The target is a PIN domain-containing protein from Alphaproteobacteria, and the binder is a nanobody. The site is a largely helical surface, together with neighbouring loops and a few strand residues.

Target sequence: MRHLLLDTHAWAWSMTADIRLSATAIAAIEQAETVSISAISLFEIGQKVRFGKWPEMAPFLDQLIPLAKEQGGRLLEVSLETSLLAATLAWDHRDPFDRIIAATAITRGLQLISTDSGFAALAVMQKWPGLVW

Starting nanobody: EVQLVESGGGLVQAGGSLGLSCSASGLNKWYNVLGWYRQAPGKQREFVARITIAGIPEYADTVKGRFTISRDNAKNTVYLQMNSLKPEDTAVYYCSSGSGSEGEYWGQGTLVTVSS

A model of the two together, with the target as the first chain:
């Protein structure tokens, strides 16, 4: 009955078998009914590779969409509602990628897979679906 | 349930080449490492090669430069191209699937015999 959203790093670590993906995250993904990826994660990877900030992902850029589909992932666009929520969340966190990811989790009712403890602050919100790591 | 079925084993002369394949089903499509291990008679199973979903390979030192691992995610199939084969490569080759440095699931194996 779990419906998950992977943050950008969790998805990258899944496809590269990176040990930084926690055992708890791996188990949750295995048991999940759905696993989703936001379009904003594609943008984040592409931008960071272009800027030289994530060179190890450069070989995989043209494969990102096919890989997500082959993994059986739900590829989510960023809705108008999600965009506005990301901008207005009462959350003292400035990273726009993370704000869009959090808003996606909320508007879609998805538990977030992320190592970033900054998301833990959202637990005070009734509509926050949860953080798994 | 994860199922792994190897094929392609056989007899080959030293210096020759052989390709193995392994059809996988039931994999966790988000986090898996496919690979090959081998076991010679009377010896422990040893690592040969592994490959991530993104296609990043790793090889045992004894096979680097001679063996090539690849995978086709759409077909859930992993391949091992073995070139410049030596008699010490004689073993039962096992396809493996896991989430770490060692396999959790194993096929039944395919025999490779390299004659001198």
């Amino acid at each position: 009955m779990r419906h998950l959203l992977l943050d950008t790093h969790a998805w990258a670590w899944s496809m590269t078998a990176d040990i930084r993906l926690s055992a708890t995250a791996i188990a949750a993904i295995e048991q999940a009914e759905t696993v989703s990826i936001s379009a904003i994660s594609l943008f984040e990877i592409g931008q960071k590779v272009r800027f030289g900030k994530w060179p190890e992902m450069a070989p995989f850029l043209d494969q990102l969409i096919p890989l997500a589909k082959e993994q059986g992932g739900r590829l989510l666009e960023v809705s108008l509602e999600t965009s506005l929520l990301a901008a207005t969340l009462a959350w003292d966190h400035r990273d726009p990628f993370d704000r869009i990811i959090a808003a996606t989790a909320i508007t879609r009712g998805l538990q977030l897979i992320s190592t970033d403890s900054g998301f833990a602050a959202l637990a005070v919100m009734q509509k926050w679906p949860g953080l798994v790591w | 349930e994860v199922q792994l079925v190897e094929s392609g084993g056989g007899l080959v002369q030293a210096g020759g080449s052989l390709g193995l394949s392994c059809s996988a089903s039931g994999l966790n499509k988000w986090y898996n490492v496919l690979g090959w291990y081998r076991q010679a008679p009377g010896k422990q199973r040893e690592f040969v090669a592994r490959i991530t979903i993104a296609g990043i390979p790793e090889y045992a030192d004894t096979v680097k430069g001679r063996f090539t691992i690849s995978r086709d995610n759409a077909k859930n199939t992993v391949y091992l191209q073995m070139n410049s084969l030596k008699p010490e490569d004689t073993a039962v080759y096992y396809c493996s699937s896991g989430s770490g440095s060692e396999g959790e699931y194993w096929g039944q194996g395919t025999l490779v015999t390299v004659s001198s």

Residues are numbered sequentially along each chain, not by an antibody scheme. Every structure and every change in binding described here comes from computation, and none has been confirmed by measurement.

At the outset, the binder's CDR1 places Trp30 among the target's Leu6, Trp11, Ile29, Val35 and Ile37, with Tyr31 beside it against target Ser14, Ala17, Leu21 and Ile26. CDR2 lies over the target's Met15, Thr16, Phe60 and Leu67. Each step alters the running best, which begins as this design.

Step 1 swaps the binder's Ile53 to Arg, and under this swap the interface is predicted to become far weaker. Ile53, in CDR2, rests on the target's Met15 and Leu67, whereas the Arg variant has no reliable modelled pose. A charged group is probably a poor partner for these greasy side chains. The starting design stays.

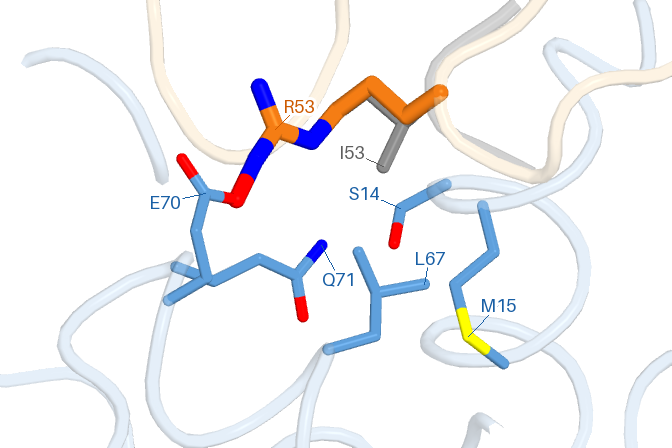
Ile53 to Arg near target Met15, Leu67 and Gln71, with the old side chain gray, the new one orange and target residues blue. Throughout, dashed lines are the polar contacts of just the one model drawn; the text follows the consensus of the predictions, so the two can differ.

Step 2 swaps Asn28 to Met and Ala54 to Gly. Bearing both, the binder is predicted to bind with about unchanged strength. Met28 still touches the target's Glu30 but cannot keep the hydrogen bond Asn made to it. Gly54 retains the backbone hydrogen bond to target Met15 while giving up packing on Met15 and Phe60. New bonds from the CDR1 backbone to target Glu30 may offset these losses. Neither swap is kept.

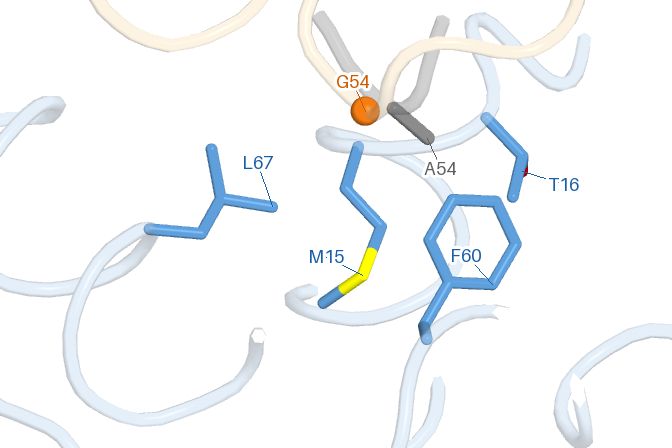
Ala54 to Gly, with target Met15, Thr16, Phe60 and Leu67.

For the binder carrying Ile53 to Phe, step 3, the predicted association is favored over the running best. The ring keeps the contacts with target Met15 and Leu67 and reaches on to Glu70 and Gln71, while the binder's framework Asn73 gains a hydrogen bond to Glu70. A larger, flat, nonpolar side chain seems to cover this patch better, even though CDR1 loses a little contact. Phe53 is carried forward.

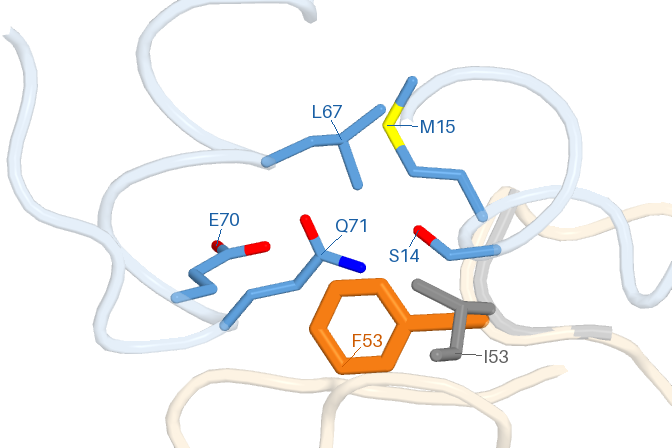
Ile53 to Phe, with target Met15, Leu67, Glu70 and Gln71.

Step 4 combines Lys29 to Tyr with Phe53 to Asn, and it seems from the prediction that this variant binds far less strongly. Lys29 had lain against the target's Gln71 and Phe53 across the Met15 and Leu67 patch; now no dependable pose emerges. Losing the nonpolar ring is a plausible cause, but the two swaps cannot be separated, and both are dropped.

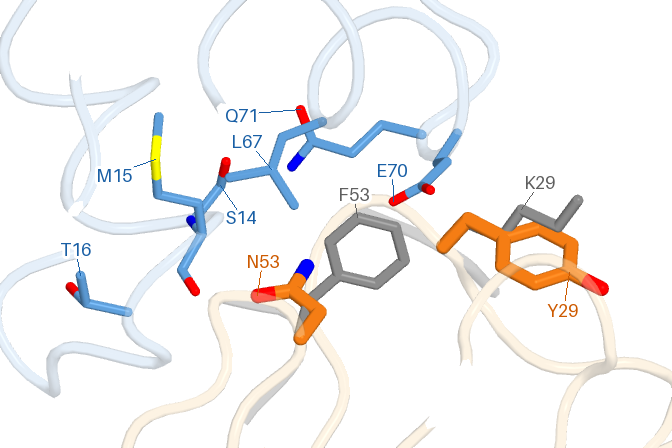
Lys29 to Tyr and Phe53 to Asn, with target Met15, Leu67, Glu70 and Gln71.

Swap Lys29 to Ile alone, as step 5 does, and the nanobody ends up a weaker binder in the model. Both side chains touch the target's Gln71, and the binder's Trp30 even gains a backbone hydrogen bond there, so the contacts do not explain the loss. Lysine's charge may suit the nearby acidic Glu70 of the target. Lys29 stays.

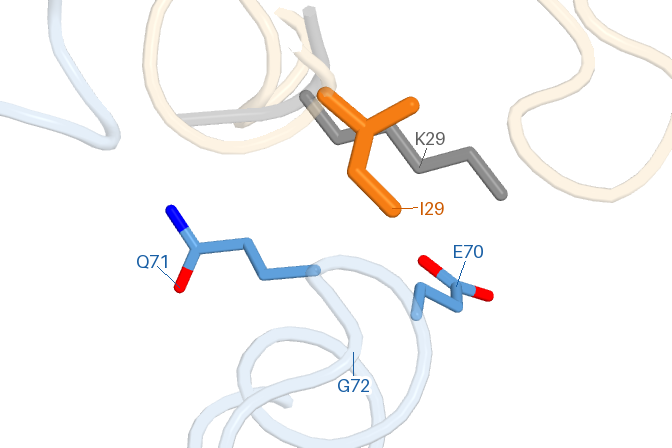
Lys29 to Ile, with target Glu70, Gln71 and Gly72.

Step 6 brings Thr52 to Tyr and Phe53 to Trp. Provided both are present, the binder's hold is expected to loosen greatly. Thr52 had sat against the target's Thr16 and Ala17, next to the patch covered by Phe53, and the variant cannot be placed with confidence. Two enlarged neighbours may crowd CDR2 off the surface. Neither is retained.

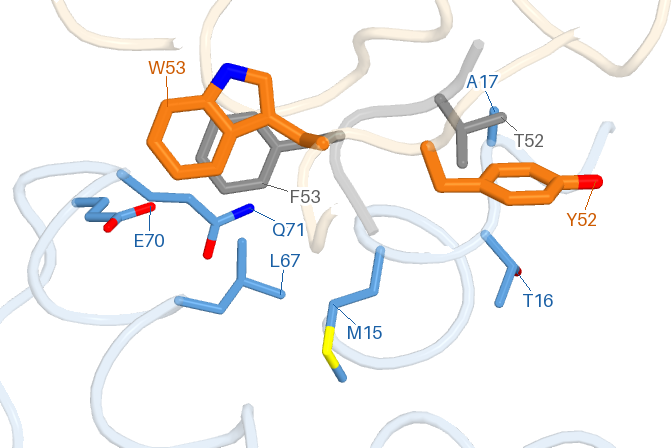
Thr52 to Tyr and Phe53 to Trp, with target Met15, Thr16, Ala17 and Leu67.

Under Gly100 to Arg and Glu102 to Arg, step 7, the interface is predicted to become stronger. Neither CDR3 position had a steady contact before. Arg100 now hydrogen bonds to the backbone of the target's Ile19 and Leu21 and lies against Ile19 and Ile26, while Arg102 meets target Glu30. The binder's Ser99 and Ser101 also bond to Glu30, as its Asn28 stops doing so. Arginine can reach exposed backbone carbonyls, and replacing an acid with a base near a glutamate plausibly helps too. Both swaps are carried forward.

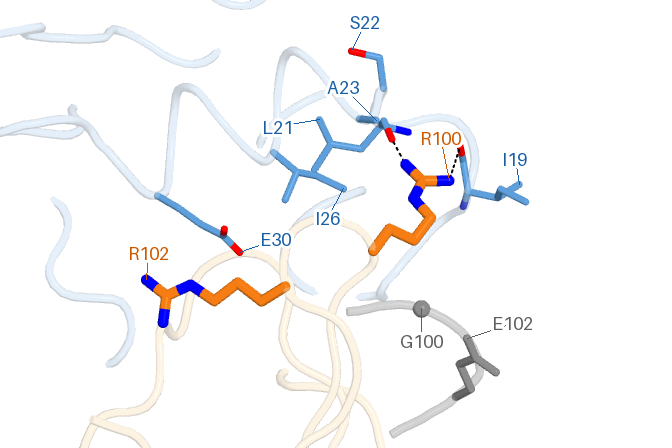
Gly100 to Arg and Glu102 to Arg, with the old binder laid onto the new pose near target Ile19, Leu21, Ile26 and Glu30.

Bearing Thr52 to Ser and Ala54 to Leu, step 8, the binder is predicted to bind less strongly. Ser52 keeps the target's Thr16 but loses Ala17. Leu54 preserves the backbone bond and adds target Thr16, Met57 and Leu67 to its neighbours. Touching more residues need not mean fitting better: the leucine may be cramped, or the lost threonine methyl may matter. The running best is unchanged.

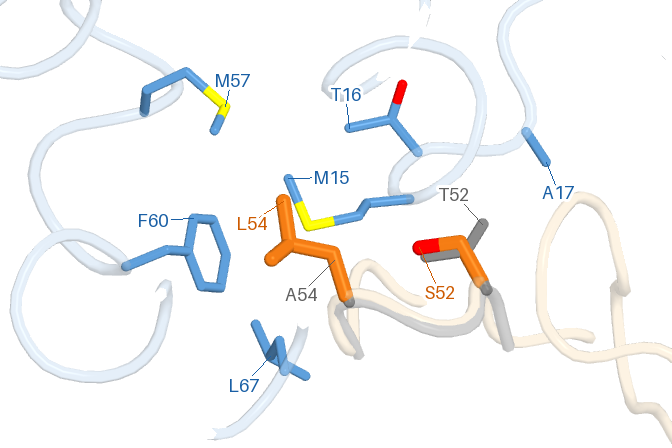
Thr52 to Ser and Ala54 to Leu, with target Met15, Thr16, Ala17, Met57 and Phe60.

For the binder carrying Lys29 to Asn and Phe53 to Asn, step 9, the computed association is strongly disfavored. Asn29 remains against the target's Gln71 but lacks the backbone hydrogen bond that Lys29 makes to it in the running best. Asn53 only grazes the surface the ring covered, and a backbone bond to target Met15 disappears. A small polar group probably leaves this nonpolar patch poorly covered, though position 29 may share the blame. Both are discarded.

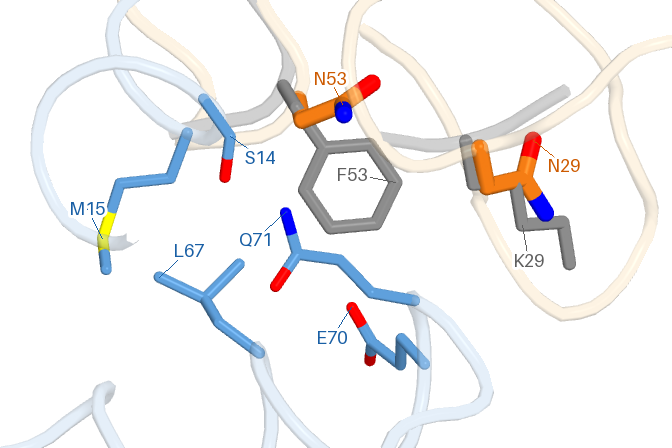
Lys29 to Asn and Phe53 to Asn, with target Met15, Leu67, Glu70 and Gln71.

Step 10 swaps Trp30 to Tyr and Tyr31 to Gly, and the prediction suggests that this variant binds more strongly than the running best. Tyr30 keeps much of the tryptophan's pocket, including target Leu6, Ile29 and Val35, and hydrogen bonds to the backbone of target Gly73. Gly31 surrenders the old ring's contacts with target Ala17, Asp18, Leu21 and Ile26 but forms a backbone-to-backbone bond with Ser14. The slimmer pair may let CDR1 settle closer, although CDR3 loses some contacts. The two go forward together.

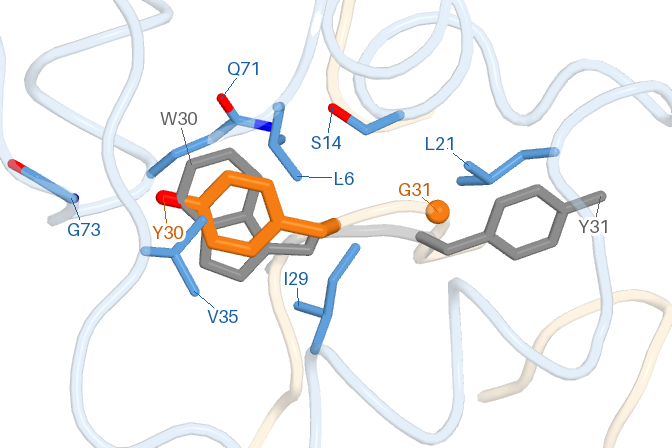
Trp30 to Tyr and Tyr31 to Gly, with target Leu6, Ser14, Leu21, Ile29, Val35 and Gly73.

Swap Gly31 to Met and Val33 to Trp, in step 11, and the modelled result is a much weaker binder. Met31 leans on the target's Ile26, Ile29 and Glu30, but the backbone bond to Ser14 is gone. Trp33, like the valine, hardly reaches target Ala17, so it adds bulk without useful contact. The lost bond may contribute, and neither swap is kept.

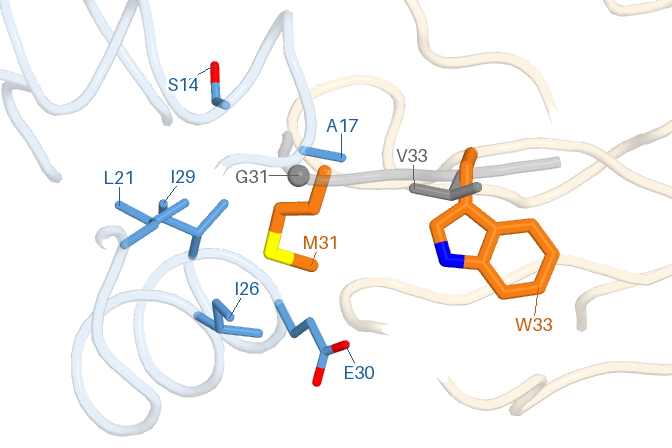
Gly31 to Met and Val33 to Trp, with target Ser14, Ala17, Ile26, Ile29 and Glu30.

Provided Tyr30 to Phe and Ala54 to Trp are present, as in step 12, the predicted hold loosens sharply. Phe30 occupies the same pocket but has no hydroxyl, and the bond to the target's Gly73 backbone is lost. Trp54 contacts a wider area, including target Trp11, Ala12 and Leu64, while the binder's Thr52 loses touch with Ala17. Either the missing bond or an oversized ring in CDR2 could be responsible. Tyr30 and Ala54 stay.

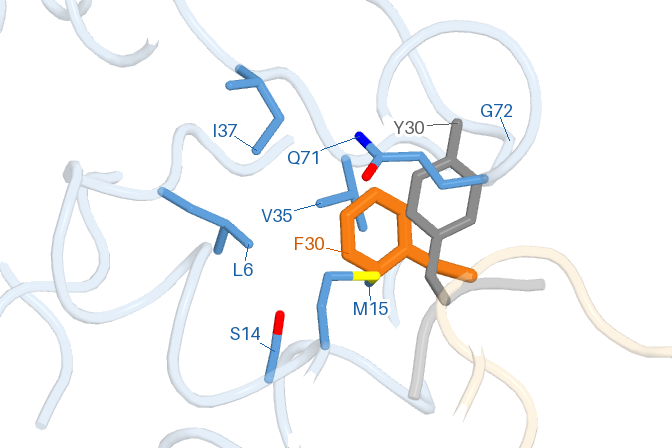
Tyr30 to Phe, with the old binder laid onto the new pose near target Leu6, Ser14, Val35, Ile37 and Gln71.

Under Pro57 to Ala and Ser99 to Asn, step 13, the interface is expected to become stronger. Asn99 rests on the target's Ile26, which the shorter serine only brushed. Position 57 has no steady target contact either way, so any effect there is presumably indirect, perhaps through the shape of CDR2. Both are carried forward.

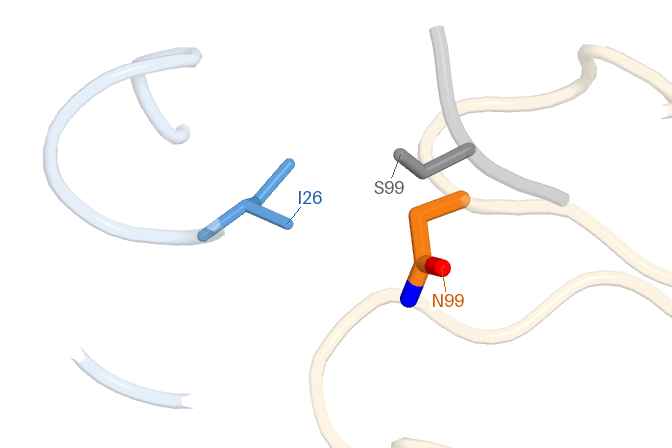
Ser99 to Asn, with target Ile26.

Bearing Gly31 to Arg, step 14, the binder is predicted to bind far less strongly. Arg31 gains a salt bridge to the target's Glu30 and touches Ile26, yet the backbone bond to Ser14 disappears, as it did with Met31. The binder's Asn99 and Arg100 also lose packing on target Ile26 and Ile19, respectively. A long side chain here seems to disturb both loops by more than a salt bridge repays. Gly31 stays.

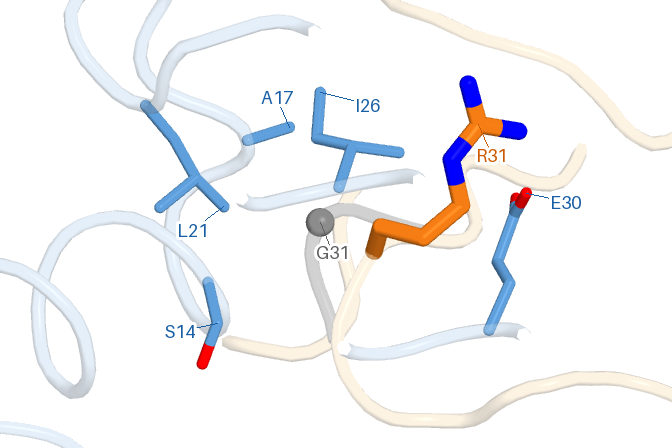
Gly31 to Arg, with target Ser14, Ile26 and Glu30.

For the binder carrying Tyr30 to Val and Phe53 to Trp, step 15, the predicted association is heavily disfavored. Val30 no longer reaches the target's Leu6, Val35 or Gly73. Trp53 bonds to the backbone of target Leu67 but stops packing on that residue, and the binder's Asn73 loses its bond to Glu70. An underfilled pocket and an awkwardly large ring are both plausible causes. Neither swap is adopted.

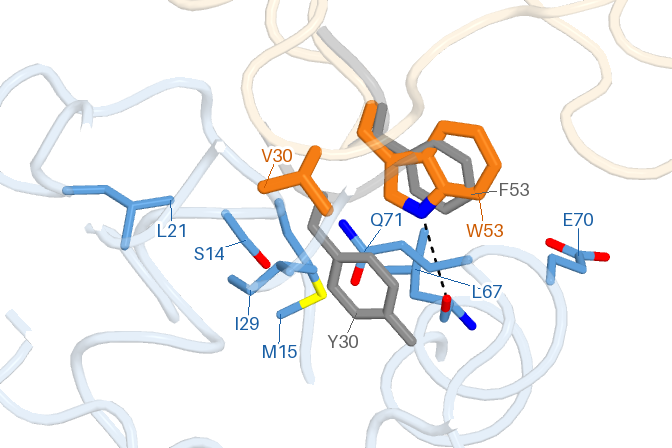
Tyr30 to Val and Phe53 to Trp, with target Ser14, Met15, Ile29, Leu67 and Glu70.

Step 16 pairs Gly98 to Tyr with Ser101 to Ala, and in the model this variant appears to bind more strongly than the running best. Ala101 nestles against the target's Ala23, Ile26 and Ala27, where the serine had no steady contact; a methyl group suits that nonpolar helix face. Tyr98, like the glycine, makes no lasting contact but might steady CDR3. Elsewhere, the binder's Asn28 and Tyr30 gain bonds to the target backbone, and Arg102 meets Glu30 again. Both swaps are kept.

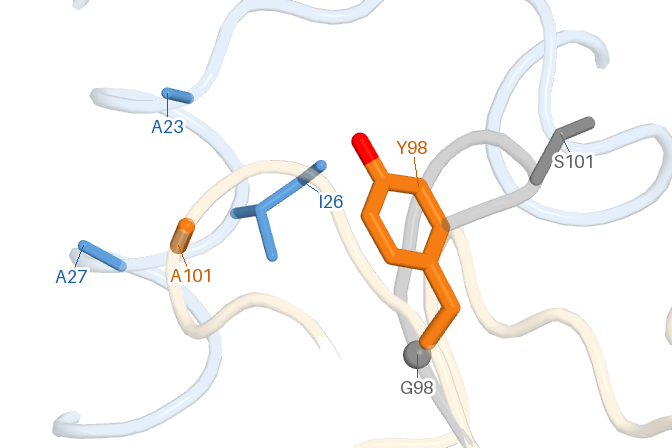
Gly98 to Tyr and Ser101 to Ala, with the old binder laid onto the new pose near target Ala23, Ile26 and Ala27.

Swap Tyr30 to Glu, in step 17, and the nanobody is predicted to end up a far weaker binder. The tyrosine had filled the pocket of target Leu6, Ile29 and Val35 and bonded to the backbone of Gln71 and Gly73. With glutamate, no trustworthy pose is found, probably because burying a charge among nonpolar residues is costly. Tyr30 stays.

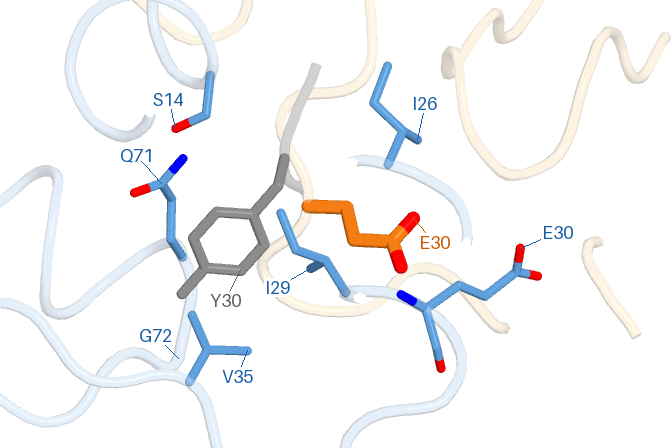
Tyr30 to Glu, with the variant laid onto the earlier design's pose near target Ser14, Ile29, Val35 and Gln71.

The overall best is the design from step 16, with a confidently modelled interface and far better predicted binding than the start. It carries Tyr30, Gly31, Phe53, Ala57, Tyr98, Asn99, Arg100, Ala101 and Arg102.

Final nanobody: EVQLVESGGGLVQAGGSLGLSCSASGLNKYGNVLGWYRQAPGKQREFVARITFAGIAEYADTVKGRFTISRDNAKNTVYLQMNSLKPEDTAVYYCSSYNRARGEYWGQGTLVTVSS

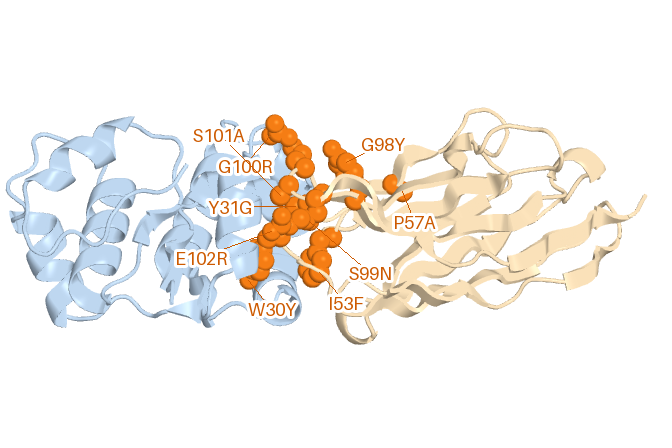
The whole final complex, with the target pale blue, the binder pale orange and side chains that differ from the start as orange spheres.

The predictions favor two aromatic anchors on the binder: tyrosine at 30, filling the target's Leu6, Ile29 and Val35 pocket while bonding to its backbone, and phenylalanine at 53, covering target Met15 and Leu67. Around them, they favor glycine at 31 alongside Tyr30, lysine at 29, and modest side chains at 52 and 54, with backbone bonds to target Ser14 and Met15 preserved. In CDR3, they favor Asn99 and Ala101 against target Ile26, Arg100 reaching the backbone of target Ile19 and Leu21, and Arg102, which ends in a salt bridge with target Glu30. These CDR3 residues arrived in paired swaps, so their individual worth is uncertain.

The predictions argue most directly against glutamate at binder position 30, arginine at 31 or 53, and isoleucine at 29. With less certainty, since these came only in pairs, they also disfavor asparagine or tryptophan at 53, valine or phenylalanine at 30, and extra bulk at 52 or 54.